User: The target is a TlpA family protein disulfide reductase from Carboxylicivirga.

Target sequence: MLAQEVENITISQLKERVAAGADTLYVINFWATWCHPCVEELPIFESDEVQQLGSNLKVLLVSLDFKSQKEKQLLPFLSKRQIKPEVVLLDERNPNEWIDKIDATWSGAIPATVVYHQKKKAFHEGEMDVPSLLELISNVQ

Starting nanobody, numbered sequentially along its chain: QVQLVESGGGLVQAGGSLRLSCAASGSVGEIILWGWYRQAPGKQRELVAAINSLGATDYADSVKGRFTLSRDNAKNTVYLQMNSLKPEDTAVYYCNVITYGSYWGQGTQVTVSS

All structures and binding effects discussed here are computed predictions, not laboratory measurements.

Does D58N in the binder cost us anything in binding to the target?

Model: No, it brings a large predicted gain. Binder position 58, in CDR2, rests against target F66 as either aspartate or asparagine. The substitution removes a negative charge with little change in shape, and binder framework residue L47 now meets target P95. The nanobody may be settling a little differently, though these contacts hardly explain so large an effect. D58N enters the parent sequence.

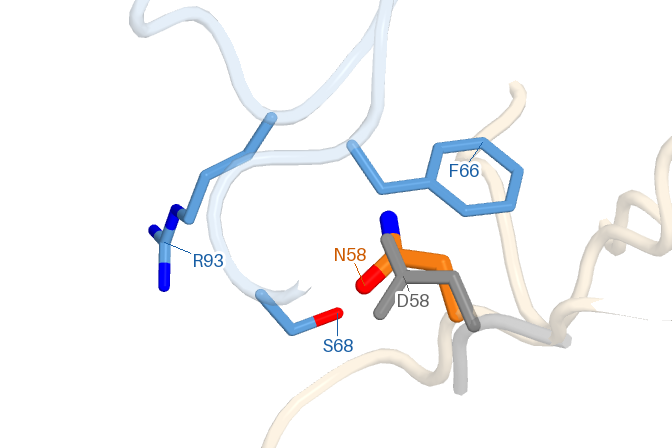
Binder substitution D58N, with the old side chain in gray, the new one in orange, and target F66, S68 and R93 in blue. In every panel, a dashed line is a polar contact in that particular model; a bond that most other predictions lack is treated as absent in the text.

User: Is the S102M candidate an improvement over the parent sequence?

Model: No, it is predicted to be a big step backward. In the parent sequence, S102 of CDR3 sits against target S107. With methionine, the nanobody has no reliable placement on the target, so its new contacts cannot be read. A long, nonpolar side chain may fit poorly where a small, polar one meets this target loop. S102 stays.

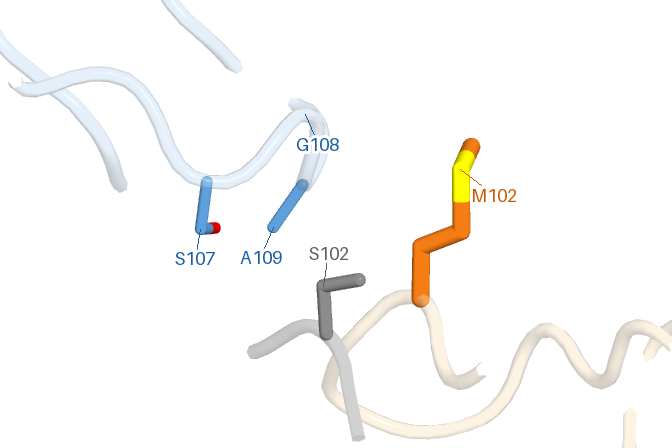
Binder substitution S102M beside target S107, G108 and A109.

User: Should I98L go into the affinity-maturation round?

Model: No; it is expected to undermine binding severely. Binder I98, in CDR3, makes a hydrophobic contact with target A109, whereas the leucine candidate yields no dependable complex. Leucine is the same size but branches farther from the backbone, so shape may matter here, either for the contact or for the conformation of CDR3. I98 is kept.

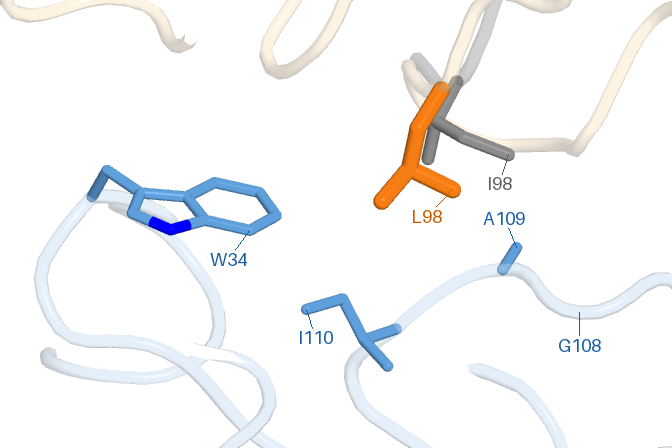
Binder substitution I98L with target W34, G108, A109 and I110.

User: Label the Y100N candidate as gain, loss, or neutral for binding.

Model: Loss, and a large one in the prediction. Binder Y100, in CDR3, has no consistent contact with the target, yet replacing its aromatic ring with a small amide leaves the binding arrangement uncertain. The contacts do not explain this, although an indirect effect on loop shape is possible. The parent sequence is unchanged.

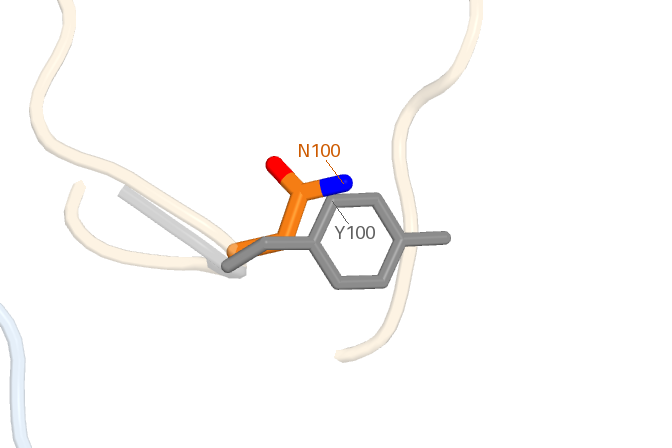
Binder substitution Y100N laid onto the pose of the parent sequence, with no target residue near enough to draw.

User: Does E30Y cost us any binding?

Model: Yes, much of the predicted binding is lost. Binder E30, in CDR1, lies against target H36 and forms a hydrogen bond with it. With tyrosine, the nanobody cannot be placed with confidence. The bulky, neutral ring probably cannot reproduce the way the carboxylate meets the histidine, so E30 remains.

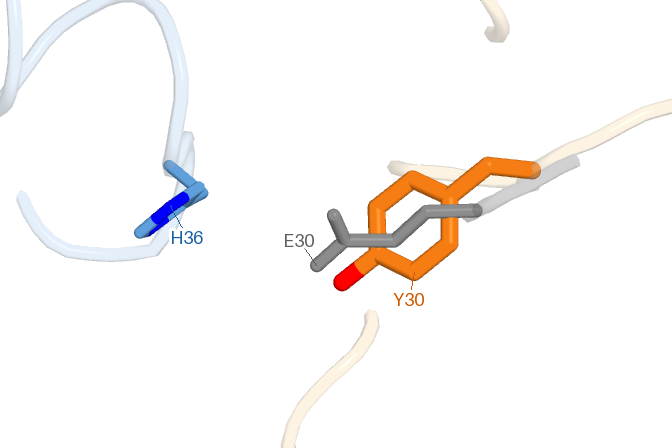
Binder substitution E30Y next to target H36.

User: Does N52K improve on the parent sequence?

Model: No, modelled binding falls sharply. Binder N52, in CDR2, nestles against the aromatic target residues W34 and F66, and the lysine candidate has no trustworthy bound structure. Lysine may be too long for that space, and its charge would be costly to shield from water. The substitution is dropped.

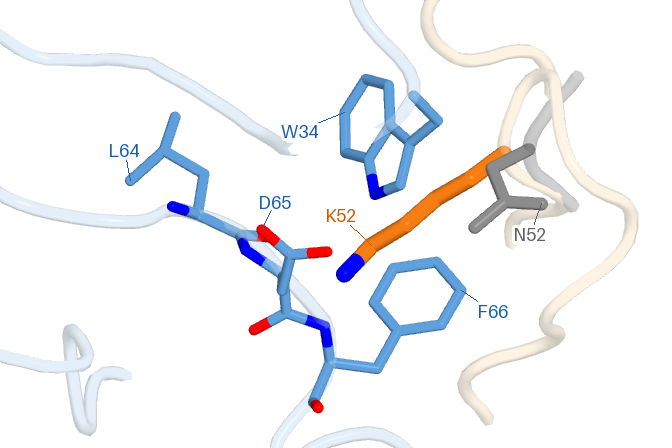
Binder substitution N52K laid onto the pose of the parent sequence, with target W34, L64, D65 and F66.

User: Should N52D be carried into affinity maturation?

Model: No; it seems to weaken predicted binding greatly. Aspartate is nearly the same shape as the asparagine that touches target W34 and F66, but again no convincing complex emerges. Size alone therefore cannot account for both results at binder position 52. Since either charge fares badly, a reasonable inference is that this aromatic patch prefers a neutral neighbour. N52 stays.

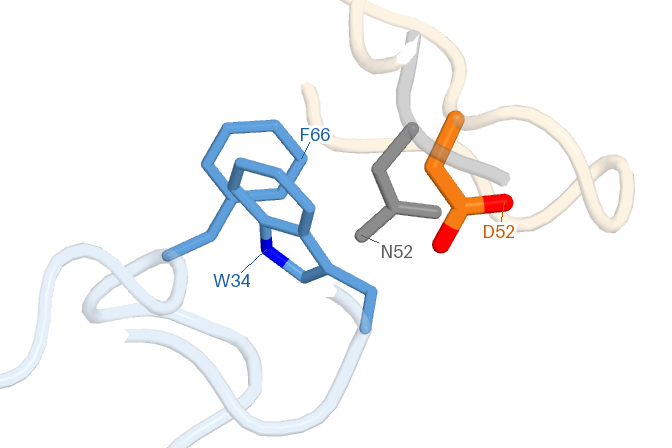
Binder substitution N52D beside target W34 and F66.

User: Is S102Q a gain, a loss, or neutral?

Model: A large predicted loss. Where binder S102 meets target S107 in the parent sequence, glutamine leaves the nanobody without a well-defined position. Glutamine is polar, so the earlier methionine result is unlikely to be just a matter of hydrophobicity. The extra length they share is a likelier cause, and serine is retained.

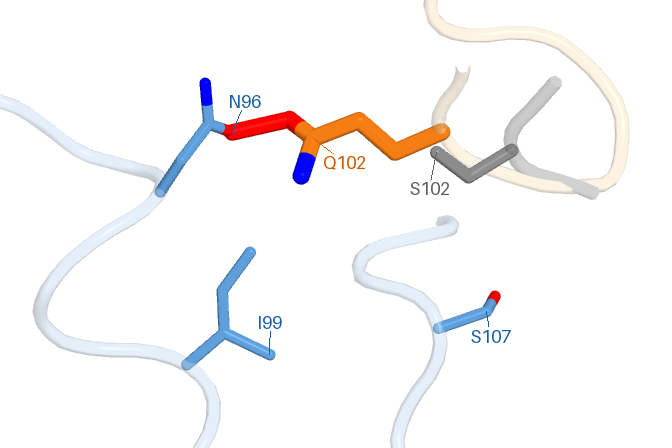
Binder substitution S102Q with target N96, I99 and S107.

User: Do I98L and S102M together cost us anything in binding?

Model: Yes, computed binding drops steeply. The original CDR3 residues, I98 and S102, touch target A109 and S107 respectively, while the double candidate gives no interface reliable enough to inspect. Each substitution is unfavorable alone, and there is no sign that one compensates for the other. Neither is carried forward.

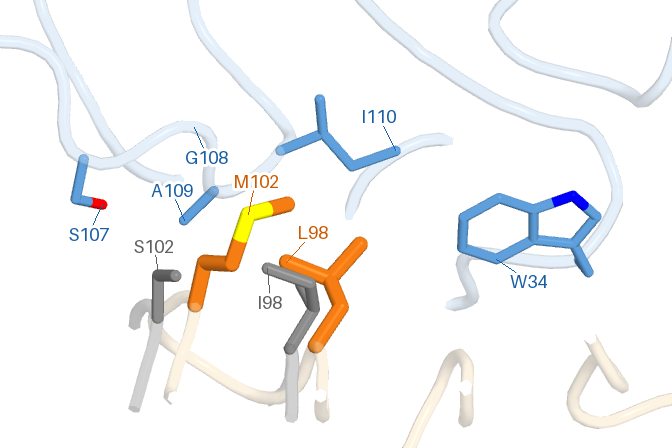
Binder substitutions I98L and S102M with target W34, S107, G108, A109 and I110.

User: Is the candidate with I32L and Y100N an improvement over the parent sequence?

Model: Yes, a predicted improvement. In CDR1, binder I32 touches target W34, C35 and I110; leucine keeps W34 and C35 but trades I110 for P37, at the start of a target helix. In CDR3, binder N100 just grazes target A109, where tyrosine had no lasting contact.

Y100N alone is a large predicted loss, so I32L makes the difference when N100 is present, perhaps by fitting this nonpolar patch better. With no candidate adding I32L alone, it is unclear whether N100 now helps or is merely tolerated. Both join D58N in the parent sequence.

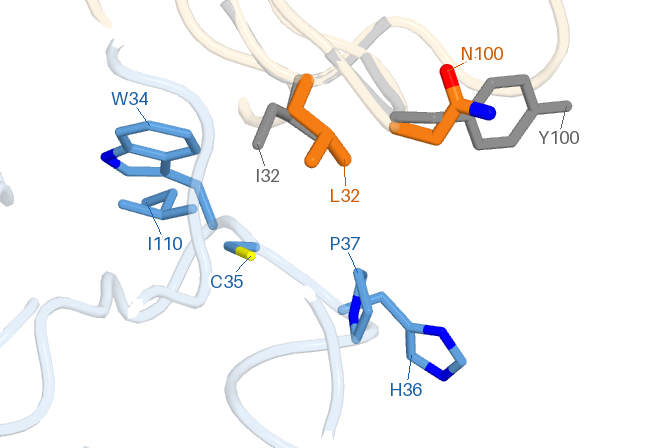
Binder substitutions I32L and Y100N with target W34, C35, H36, P37 and I110.

User: On this new parent sequence, should S102M go into the maturation round?

Model: No; it is still expected to damage binding badly. This time the contacts can be read: binder M102 keeps target S107 and also reaches target I99 and G108, while binder Q44 meets target E97 and hydrogen-bonds to it. However, binder L32 loses target P37, binder R45 loses target N96, and binder A56 loses target F66. Accommodating methionine appears to shift the nanobody, so that new contacts come at the expense of established ones. S102 is kept.

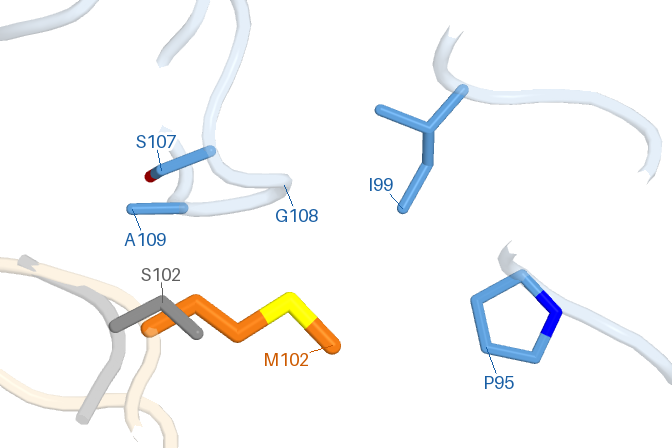
Binder substitution S102M among target P95, I99, S107, G108 and A109.

User: Label the reversion N58D as gain, loss, or neutral.

Model: Gain, according to the prediction. Binder position 58 stays against target F66, and the restored carboxylate forms a salt bridge with target R93, which neutral asparagine cannot do. The starting nanobody also has D58 but lacks that bridge, and there asparagine is strongly favored. Possibly I32L and Y100N seat the binder so that the charge finds a partner, which shows why an earlier choice is worth revisiting after other positions change. D58 returns to the parent sequence.

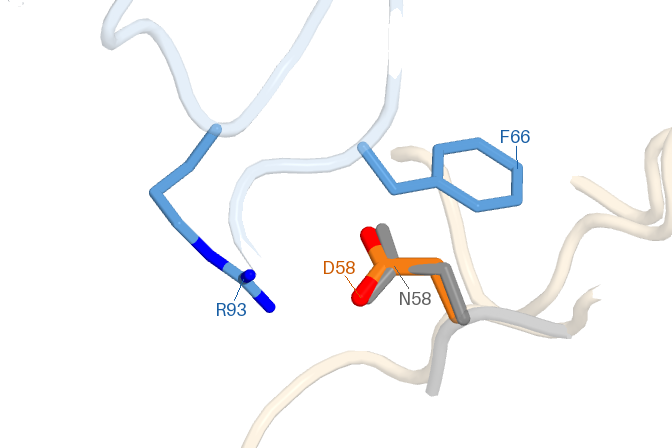
Binder substitution N58D beside target F66 and R93.

User: Is there any binding cost to S102T?

Model: Yes, a heavy predicted cost. Threonine preserves the contact with target S107 and adds a hydrogen bond to the backbone of target A109. Meanwhile, binder I98 comes away from target A109, and binder L32 from target P37. Even an added methyl group seems enough to disturb the fit, and the new hydrogen bond apparently does not make up for it. Serine stays.

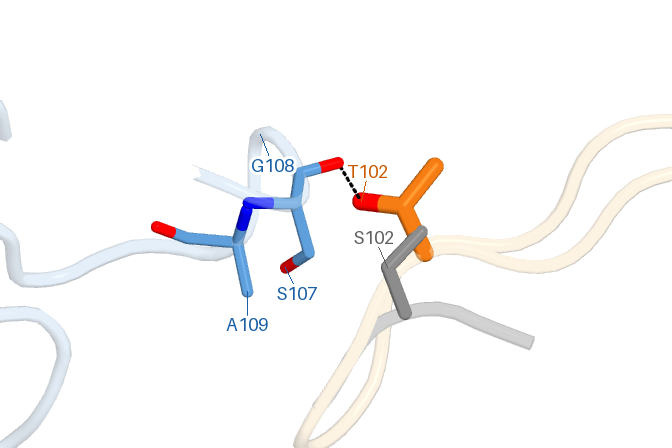
Binder substitution S102T with target S107, G108 and A109.

User: Is A50W an improvement over the parent sequence?

Model: No, it is a major step backward in modelled binding. The methyl group of binder A50, in CDR2, lies against target F66, and with tryptophan there is no credible bound arrangement. An aromatic partner for phenylalanine can be attractive, but here there is probably no room for so large a ring system. A50 remains.

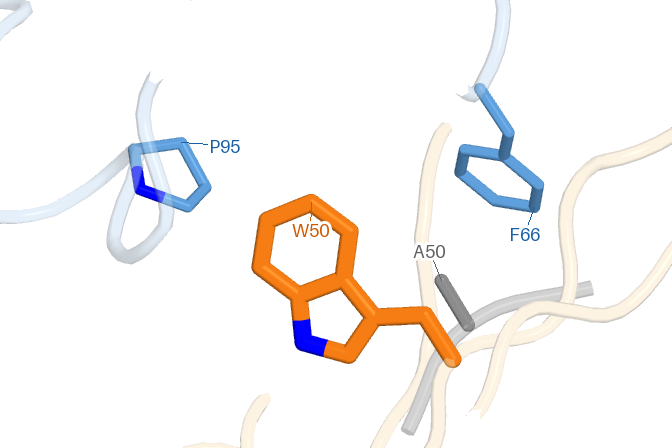
Binder substitution A50W near target F66 and P95.

User: Should L54V and S102N go into affinity maturation together?

Model: No; the pair is predicted to reduce binding substantially. In CDR2, binder L54 touches target W34 and Q73, while the shorter valine keeps only W34. In CDR3, binder N102 gives up serine's contact with target S107 for a hydrogen bond to target N96.

Elsewhere, binder L32 moves from target C35 and P37 to target L64, binder L33 exchanges target W34 for P95, and binder Y37 gains a hydrogen bond to target N94. This suggests that CDR1 slips from its patch. The result fits the other replacements of S102, but neither substitution is tested alone, so neither can take the blame. Both are left out.

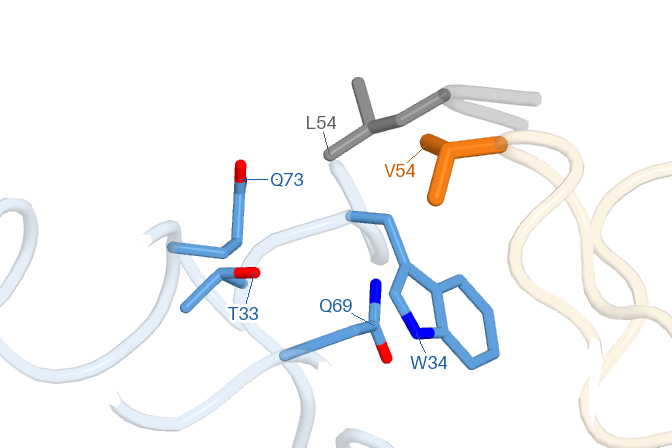
Binder substitution L54V with target T33, W34, Q69 and Q73.

User: Which sequence comes out best overall?

Model: The nanobody carrying I32L and Y100N, with position 58 back at its original aspartate. Its predicted binding is far better than that of the starting sequence, and its interface is modelled with confidence.

Final sequence: QVQLVESGGGLVQAGGSLRLSCAASGSVGEILLWGWYRQAPGKQRELVAAINSLGATDYADSVKGRFTLSRDNAKNTVYLQMNSLKPEDTAVYYCNVITNGSYWGQGTQVTVSS

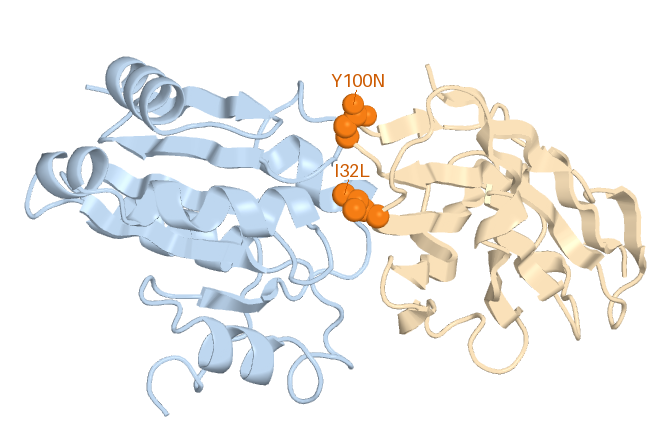
The whole final complex, with the target in pale blue, the binder in pale orange, and the side chains from I32L and Y100N as orange spheres.

User: What does this target want from a binder?

Model: The predictions favor a close, mostly uncharged fit around target W34 and F66. Binder L32, L33 and L54 provide aliphatic surface around W34, with L32 extending to target C35 and P37, and binder S53 hydrogen-bonds to the W34 backbone. The binder's small A50 and A56 lie against F66, and its neutral N52 touches both aromatic residues. L32 is supported only as a pair with binder N100.

In that background, the predictions prefer an acidic binder D58 opposite target R93. Nearby, binder Y59 makes a backbone hydrogen bond to R93, and framework residues Y37, R45 and L47 cover target N94 to N96, though no candidate varies these four binder positions. In CDR3, isoleucine is favored at 98 against target A109, and serine at 102 against target S107.

The predictions argue against a charge at binder position 52, a bulky ring at 50, leucine at 98, and Y100N without I32L. Tyrosine at 30 is also disfavored where it is tried, although E30 is not among the final contacts. The most consistent preference is to keep binder position 102 small: every larger side chain tried there comes with much weaker predicted binding, even when it makes new contacts.